Researcher: How does a binder grip a site that offers mostly small side chains, exposed backbone and a few aliphatic groups? That is the problem for this nanobody against the anti-anti-sigma factor from Cohnella.

Target: MKCDIRREDGTVTVVLSGRIGVAEAVELRHRLFPELTAGILGVLLRMDEVADLDSSGLGLLLALRNLSADIGATFEIKNAGAWLGPKLGAVGLASR

Starting nanobody: QVQLVESGGALVQPGGSLRLSCAASGFTVRNYPMRWYRQAPGKEREWVATILLRTGDTAYEDSVKGRFTISRDDARNTVYLQMNSLKPEDTAVYYCAKVTVNYGRSTPEKSWGQGTQVTVSS

A model of the two together, with the target as the first chain:
Amino acid sequence: MKCDIRREDGTVTVVLSGRIGVAEAVELRHRLFPELTAGILGVLLRMDEVADLDSSGLGLLLALRNLSADIGATFEIKNAGAWLGPKLGAVGLASR
Amino acid sequence: QVQLVESGGALVQPGGSLRLSCAASGFTVRNYPMRWYRQAPGKEREWVATILLRTGDTAYEDSVKGRFTISRDDARNTVYLQMNSLKPEDTAVYYCAKVTVNYGRSTPEKSWGQGTQVTVSS
Repeated sequence: MKCDIRREDGTVTVVLSGRIGVAEAVELRHRLFPELTAGILGVLLRMDEVADLDSSGLGLLLALRNLSADIGATFEIKNAGAWLGPKLGAVGLASR
Repeated sequence: QVQLVESGGALVQPGGSLRLSCAASGFTVRNYPMRWYRQAPGKEREWVATILLRTGDTAYEDSVKGRFTISRDDARNTVYLQMNSLKPEDTAVYYCAKVTVNYGRSTPEKSWGQGTQVTVSS
């Protein structure tokens, strides 16, 4: 799993790739949640390079959306791909 | 019914201070992210400051850091913006905003007040 985090003017952009399972979800939580502070107005996830995502990874994405909403930030997932889009839709996470 | 009423805007000289108030009704300010925005003539409304629900964690736009302080009085259901060391570039209509939490939307909705005019001029 690779994760690239960039912050510009209140937007946190996260580029994810590889497999996201239990260990990866724990690591991502530790890296991402501290970035979601009062000064963040938007969160953007790019997932076009994600090869696999289990229930732990899906739980992480839901937690990120909920935290983004709690701080009033926009939350958006881009380029989820054909295999991932339906999984996201099934739990109320729309991809663009 | 959600209402936000801003007050405290005035004409002040550079270097002066003002405290803006945002009296809220129809909701409890502690339970939502509350923000100040401002809109200078001919410009888009821009974010100035945030105070987060419950914890009261704060953040500021870079040009106002160290000069402006957002705060909250839960007993009065009121949000404040203390503005010190005012500059002509701070001239704007200041708006208070309640940020609505909606987990089904990518963009949170905002409820706005009518605004209060701050003018900094010598």

Modeller: It has to combine close packing with well-placed hydrogen bonds. All structures and outcomes here are computed predictions, not measurements. Numbering is sequential along each chain, not by an antibody scheme, and each step is compared with the incumbent, the best design so far.

Researcher: What does P33->Y do in CDR1?

Modeller: It is predicted to be deleterious. Proline rests against target I71, whereas the tyrosine variant cannot be placed reliably, perhaps because its ring is too large.

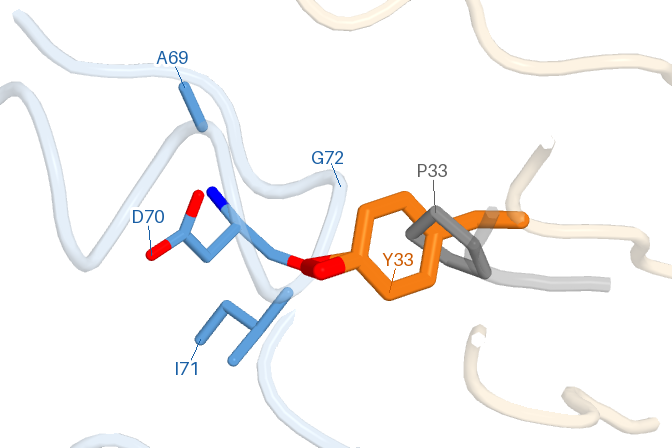
P33->Y, with the old side chain gray, the new one orange, and target A69, D70, I71 and G72 blue. Throughout, dashed lines are the polar contacts of just the one model drawn; only those that persist from model to model count as bonds in the text.

Researcher: And Y103->W in CDR3?

Modeller: That is expected to reduce affinity. Tyrosine lies against target helix residues N66 and A69 and hydrogen-bonds to D70. Tryptophan yields no dependable binding geometry, possibly because it is bulkier and lacks the hydroxyl.

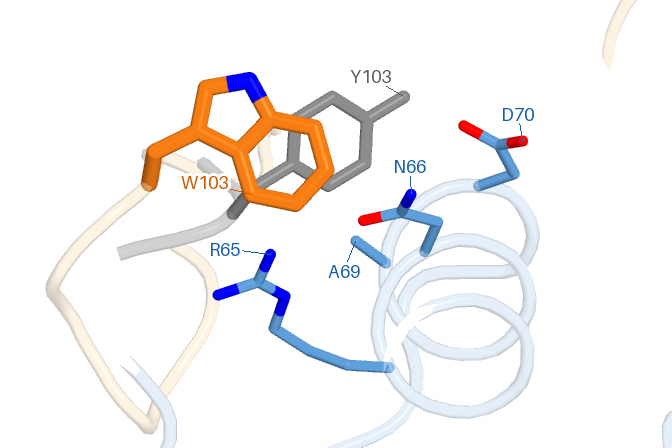
Y103->W, overlaid on the earlier pose, with target R65, N66, A69 and D70.

Researcher: What about S106->N, also in CDR3?

Modeller: It is predicted to be neutral, so serine stays. Both residues hydrogen-bond to target F75 backbone to backbone, which may explain the tolerance, although binder Y103 loses its packing against target N66 and A69.

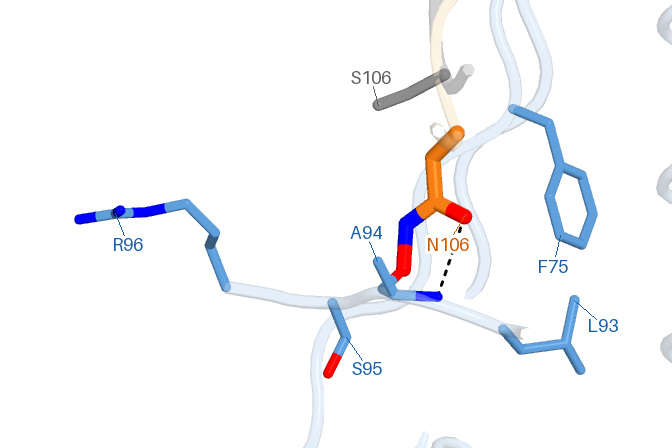
S106->N near target F75 and L93 through R96.

Researcher: How does R35->N fare in CDR1?

Modeller: It is far inferior by the score. Arginine donates hydrogen bonds to the backbone of target I71 and G72. Asparagine is probably too short to reach, and the variant's placement is uncertain.

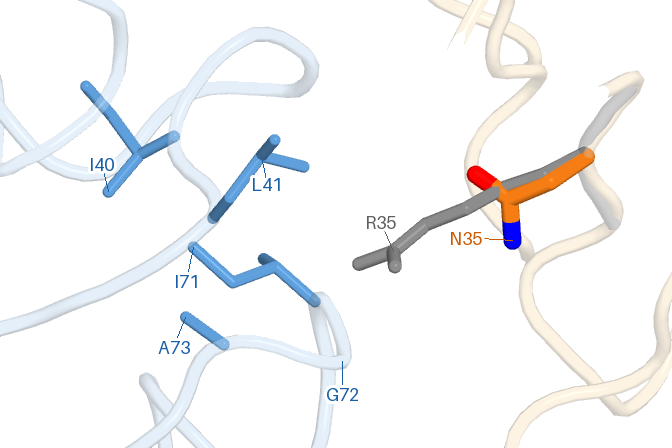
R35->N, overlaid on the earlier pose, with target L41, I71 and G72.

Researcher: And P33->V?

Modeller: This is expected to enhance affinity greatly, and it becomes the incumbent. Valine keeps the contact with target I71, while binder Y103 gains packing against target D70 and binder T107 loosens from target T74. A compact branched side chain may suit I71 better than either ring, though the contacts hardly explain so large a gain.

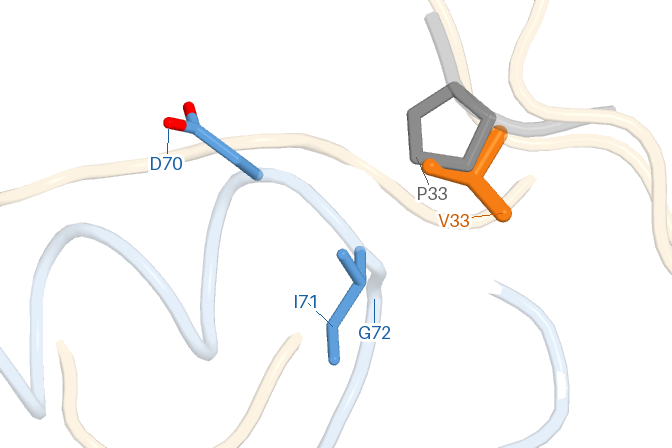
P33->V beside target D70, I71 and G72.

Researcher: What follows from K110->Y in CDR3?

Modeller: The change is predicted to be beneficial and is carried forward. Neither residue touches the target consistently, so the contacts offer no explanation.

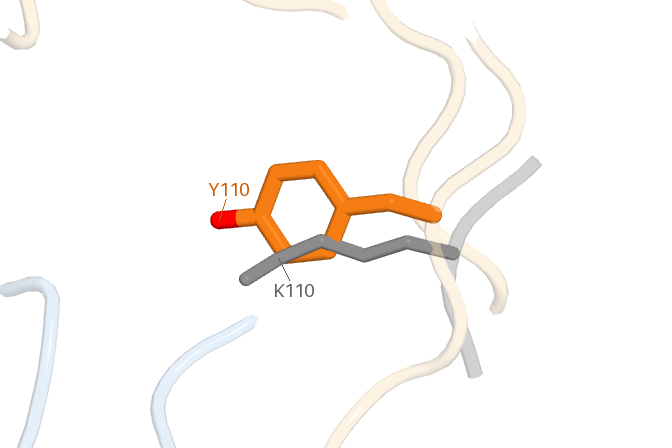
K110->Y, with no target residue near enough to show.

Researcher: Suppose all three CDRs change, with R35->K/D57->Y/T107->S?

Modeller: That variant is expected to be a much weaker binder, and its pose is unreliable. In the incumbent, R35 leans on target L41 besides bonding to backbone, while D57 and T107 only graze target A38 and T74, respectively. Losing arginine is a plausible cause, but this step cannot separate the changes.

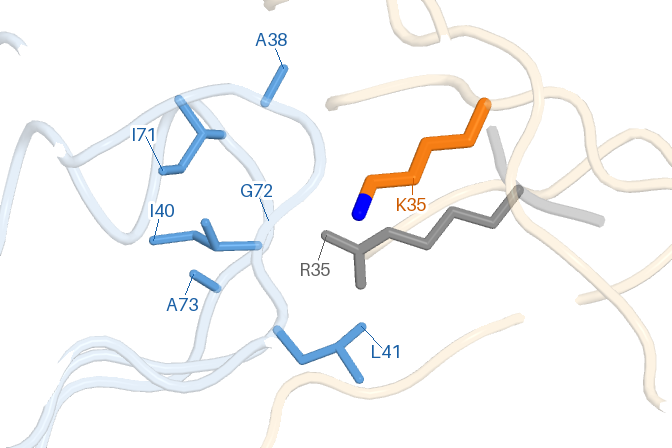
R35->K among target A38, L41, I71 and G72.

Researcher: And L53->P/V99->I/V101->P, across CDR2 and CDR3?

Modeller: The combination is superior by the score and becomes the incumbent. P53 brushes target D70, where leucine had no stable contact. I99 still meets target G72, and P101 keeps target A69, though both it and binder Y103 lose packing against D70. Binder R35, T50 and T107 gain packing against target G72, A38 and T74, respectively. The loops may seat better, but no single change can take the credit.

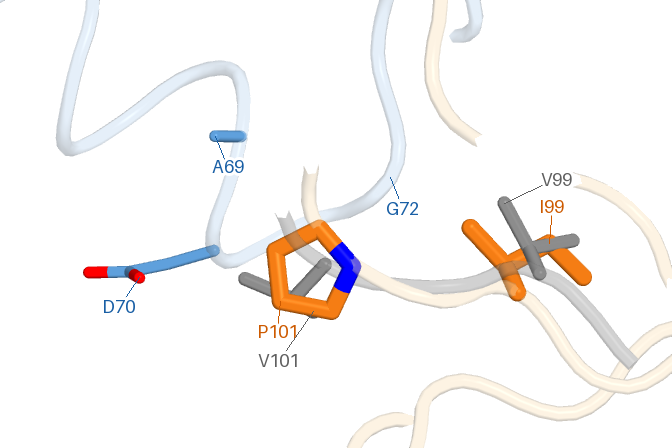
V101->P and V99->I with target A69, D70 and G72.

Researcher: What does L52->I do in CDR2?

Modeller: It is predicted to be deleterious. Both isomers contact target A38 and I71, but binder T50 loses its contact with A38. Branching nearer the backbone may disturb the fit.

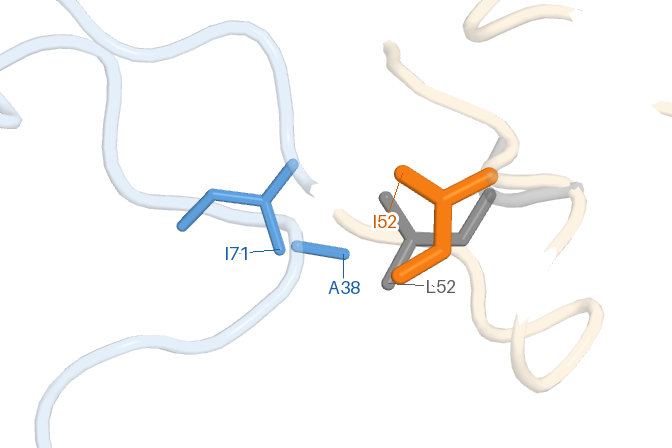
L52->I with target A38 and I71.

Researcher: And D57->E in the same loop?

Modeller: It is about level by the score, so aspartate stays. Glutamate turns a glancing contact with target A38 into packing and a hydrogen bond to its backbone. The cost of ordering a longer side chain may offset that.

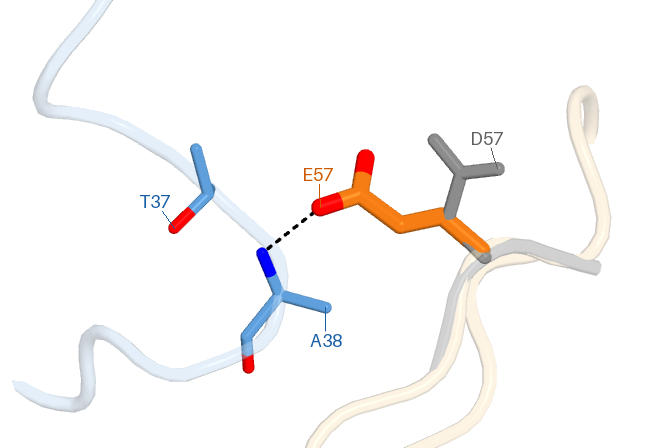
D57->E near target T37 and A38.

Researcher: What about A59->K, also in CDR2?

Modeller: It is expected to reduce affinity sharply. Alanine sits against target A38, and lysine also reaches G39. That loop probably offers little room or compensation for a long, charged side chain.

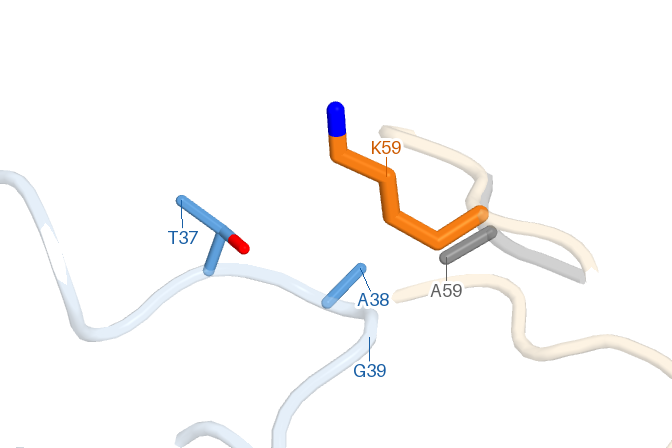
A59->K beside target T37, A38 and G39.

Researcher: How does T107->I fare in CDR3?

Modeller: The prediction is neutral, and threonine is retained. Its packing against target T74 fades to a light touch with isoleucine, suggesting that this contact contributes little.

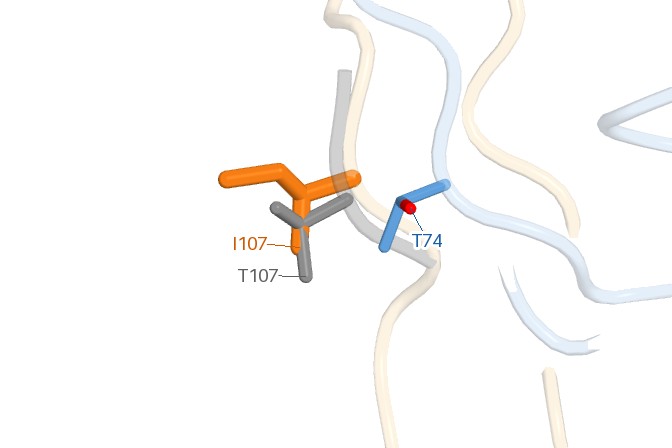
T107->I beside target T74.

Researcher: And next door, P108->Y?

Modeller: It is predicted to be strongly deleterious. Tyrosine covers target G72, A73 and T74 as proline does, adding a hydrogen bond to the A73 backbone. However, binder S106 loses its backbone bond to target F75, and binder T50 and I99 lose target A38 and G72. The larger ring seems to displace its neighbours.

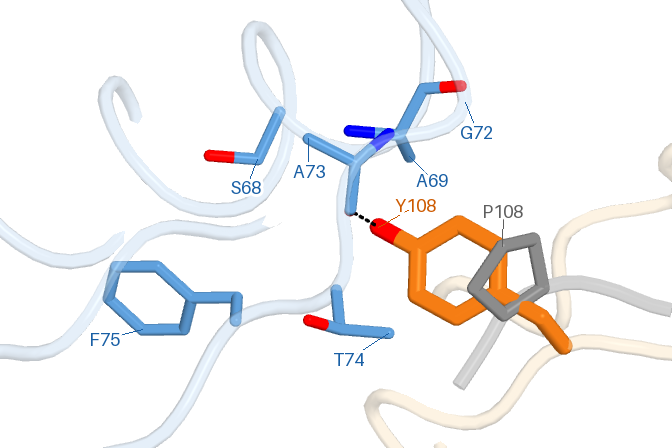
P108->Y with target G72, A73, T74 and F75.

Researcher: What happens with L52->Y?

Modeller: A much weaker binder is expected. Tyrosine keeps leucine's contacts with target A38 and I71 and bonds to the G39 backbone, but binder T50 comes away from A38. As with isoleucine, altered shape may spoil the local packing.

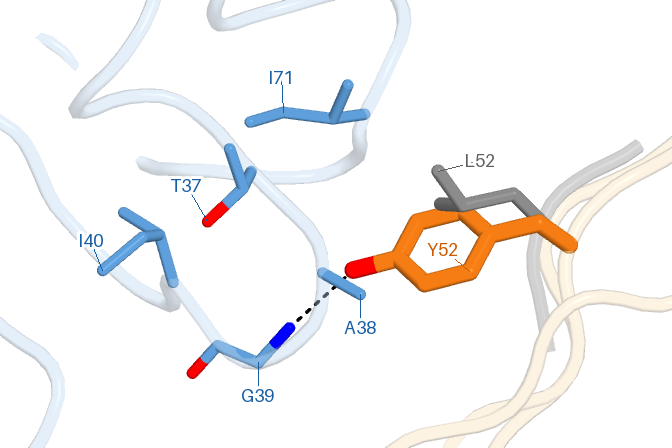
L52->Y among target A38, G39 and I71.

Researcher: And N102->D in CDR3?

Modeller: Affinity is expected to stay about the same, and the incumbent stands. Asparagine only skims target A69 and aspartate makes no lasting contact, so there is probably little to lose.

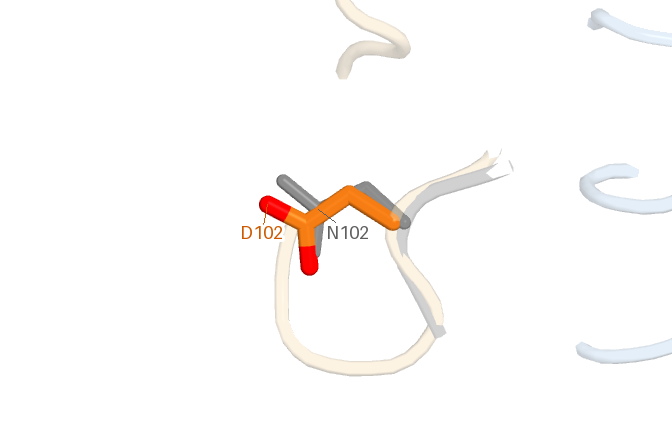
N102->D, with no target residue close enough to draw.

Researcher: What does A59->F do?

Modeller: By the score it is far inferior. Phenylalanine extends alanine's contact from target A38 to G39, while binder R35 and T50 lose packing against target G72 and A38. Since lysine also fares badly, size is the likely problem.

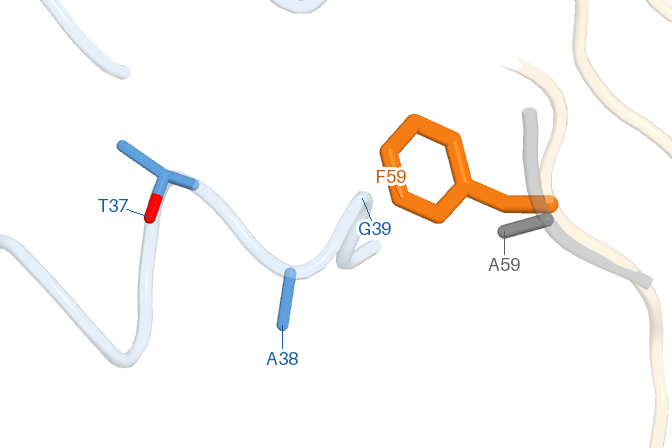
A59->F beside target T37, A38 and G39.

Researcher: And L52->P?

Modeller: That change is predicted to be deleterious. Proline keeps target A38 but loses I71, apparently lacking leucine's reach from loop to helix.

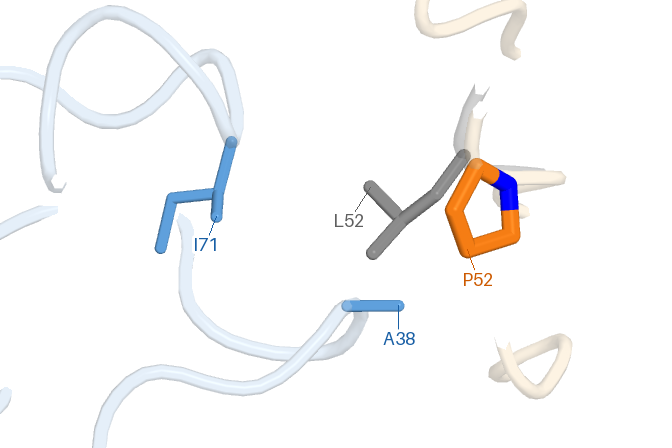
L52->P with target A38 and I71.

Researcher: Which design is best overall?

Modeller: The one carrying P33->V/L53->P/V99->I/V101->P/K110->Y. It is far superior to the start by the score, and its interface is predicted with confidence.

Final nanobody: QVQLVESGGALVQPGGSLRLSCAASGFTVRNYVMRWYRQAPGKEREWVATILPRTGDTAYEDSVKGRFTISRDDARNTVYLQMNSLKPEDTAVYYCAKITPNYGRSTPEYSWGQGTQVTVSS

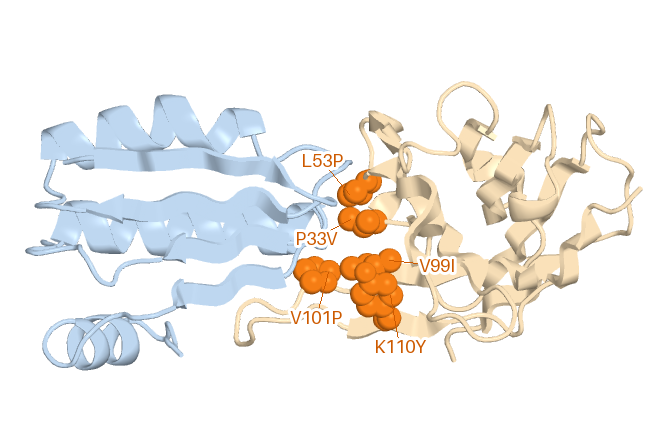
The final complex, with the target pale blue, the binder pale orange, and side chains that differ from the start as orange spheres.

Researcher: So what does this target want from a binder?

Modeller: The predictions favor closely fitted aliphatic side chains around target A38 and I71: valine at binder position 33, leucine at 52 spanning both, and a small alanine at 59. They favor arginine at 35, long enough to bond to the backbone of target I71 and G72, tyrosine at 103 against the helix and D70, and compact proline at 108 over G72 to T74.

Binder position 106 pairs with target F75 through backbone, with either serine or asparagine. Framework W47 covers target G39 and L41, and binder T50 meets A38, though neither is varied. Binder P53, I99 and P101 are supported only as a set, and Y110 is favored without steady contact.

The predictions argue against aromatic bulk at 33, 52 and 108, large residues at 59, tryptophan at 103, shortening R35 and reshaping L52. An added hydrogen bond is not enough: here it is neutral at best, and strongly disfavored where neighbouring contacts are lost.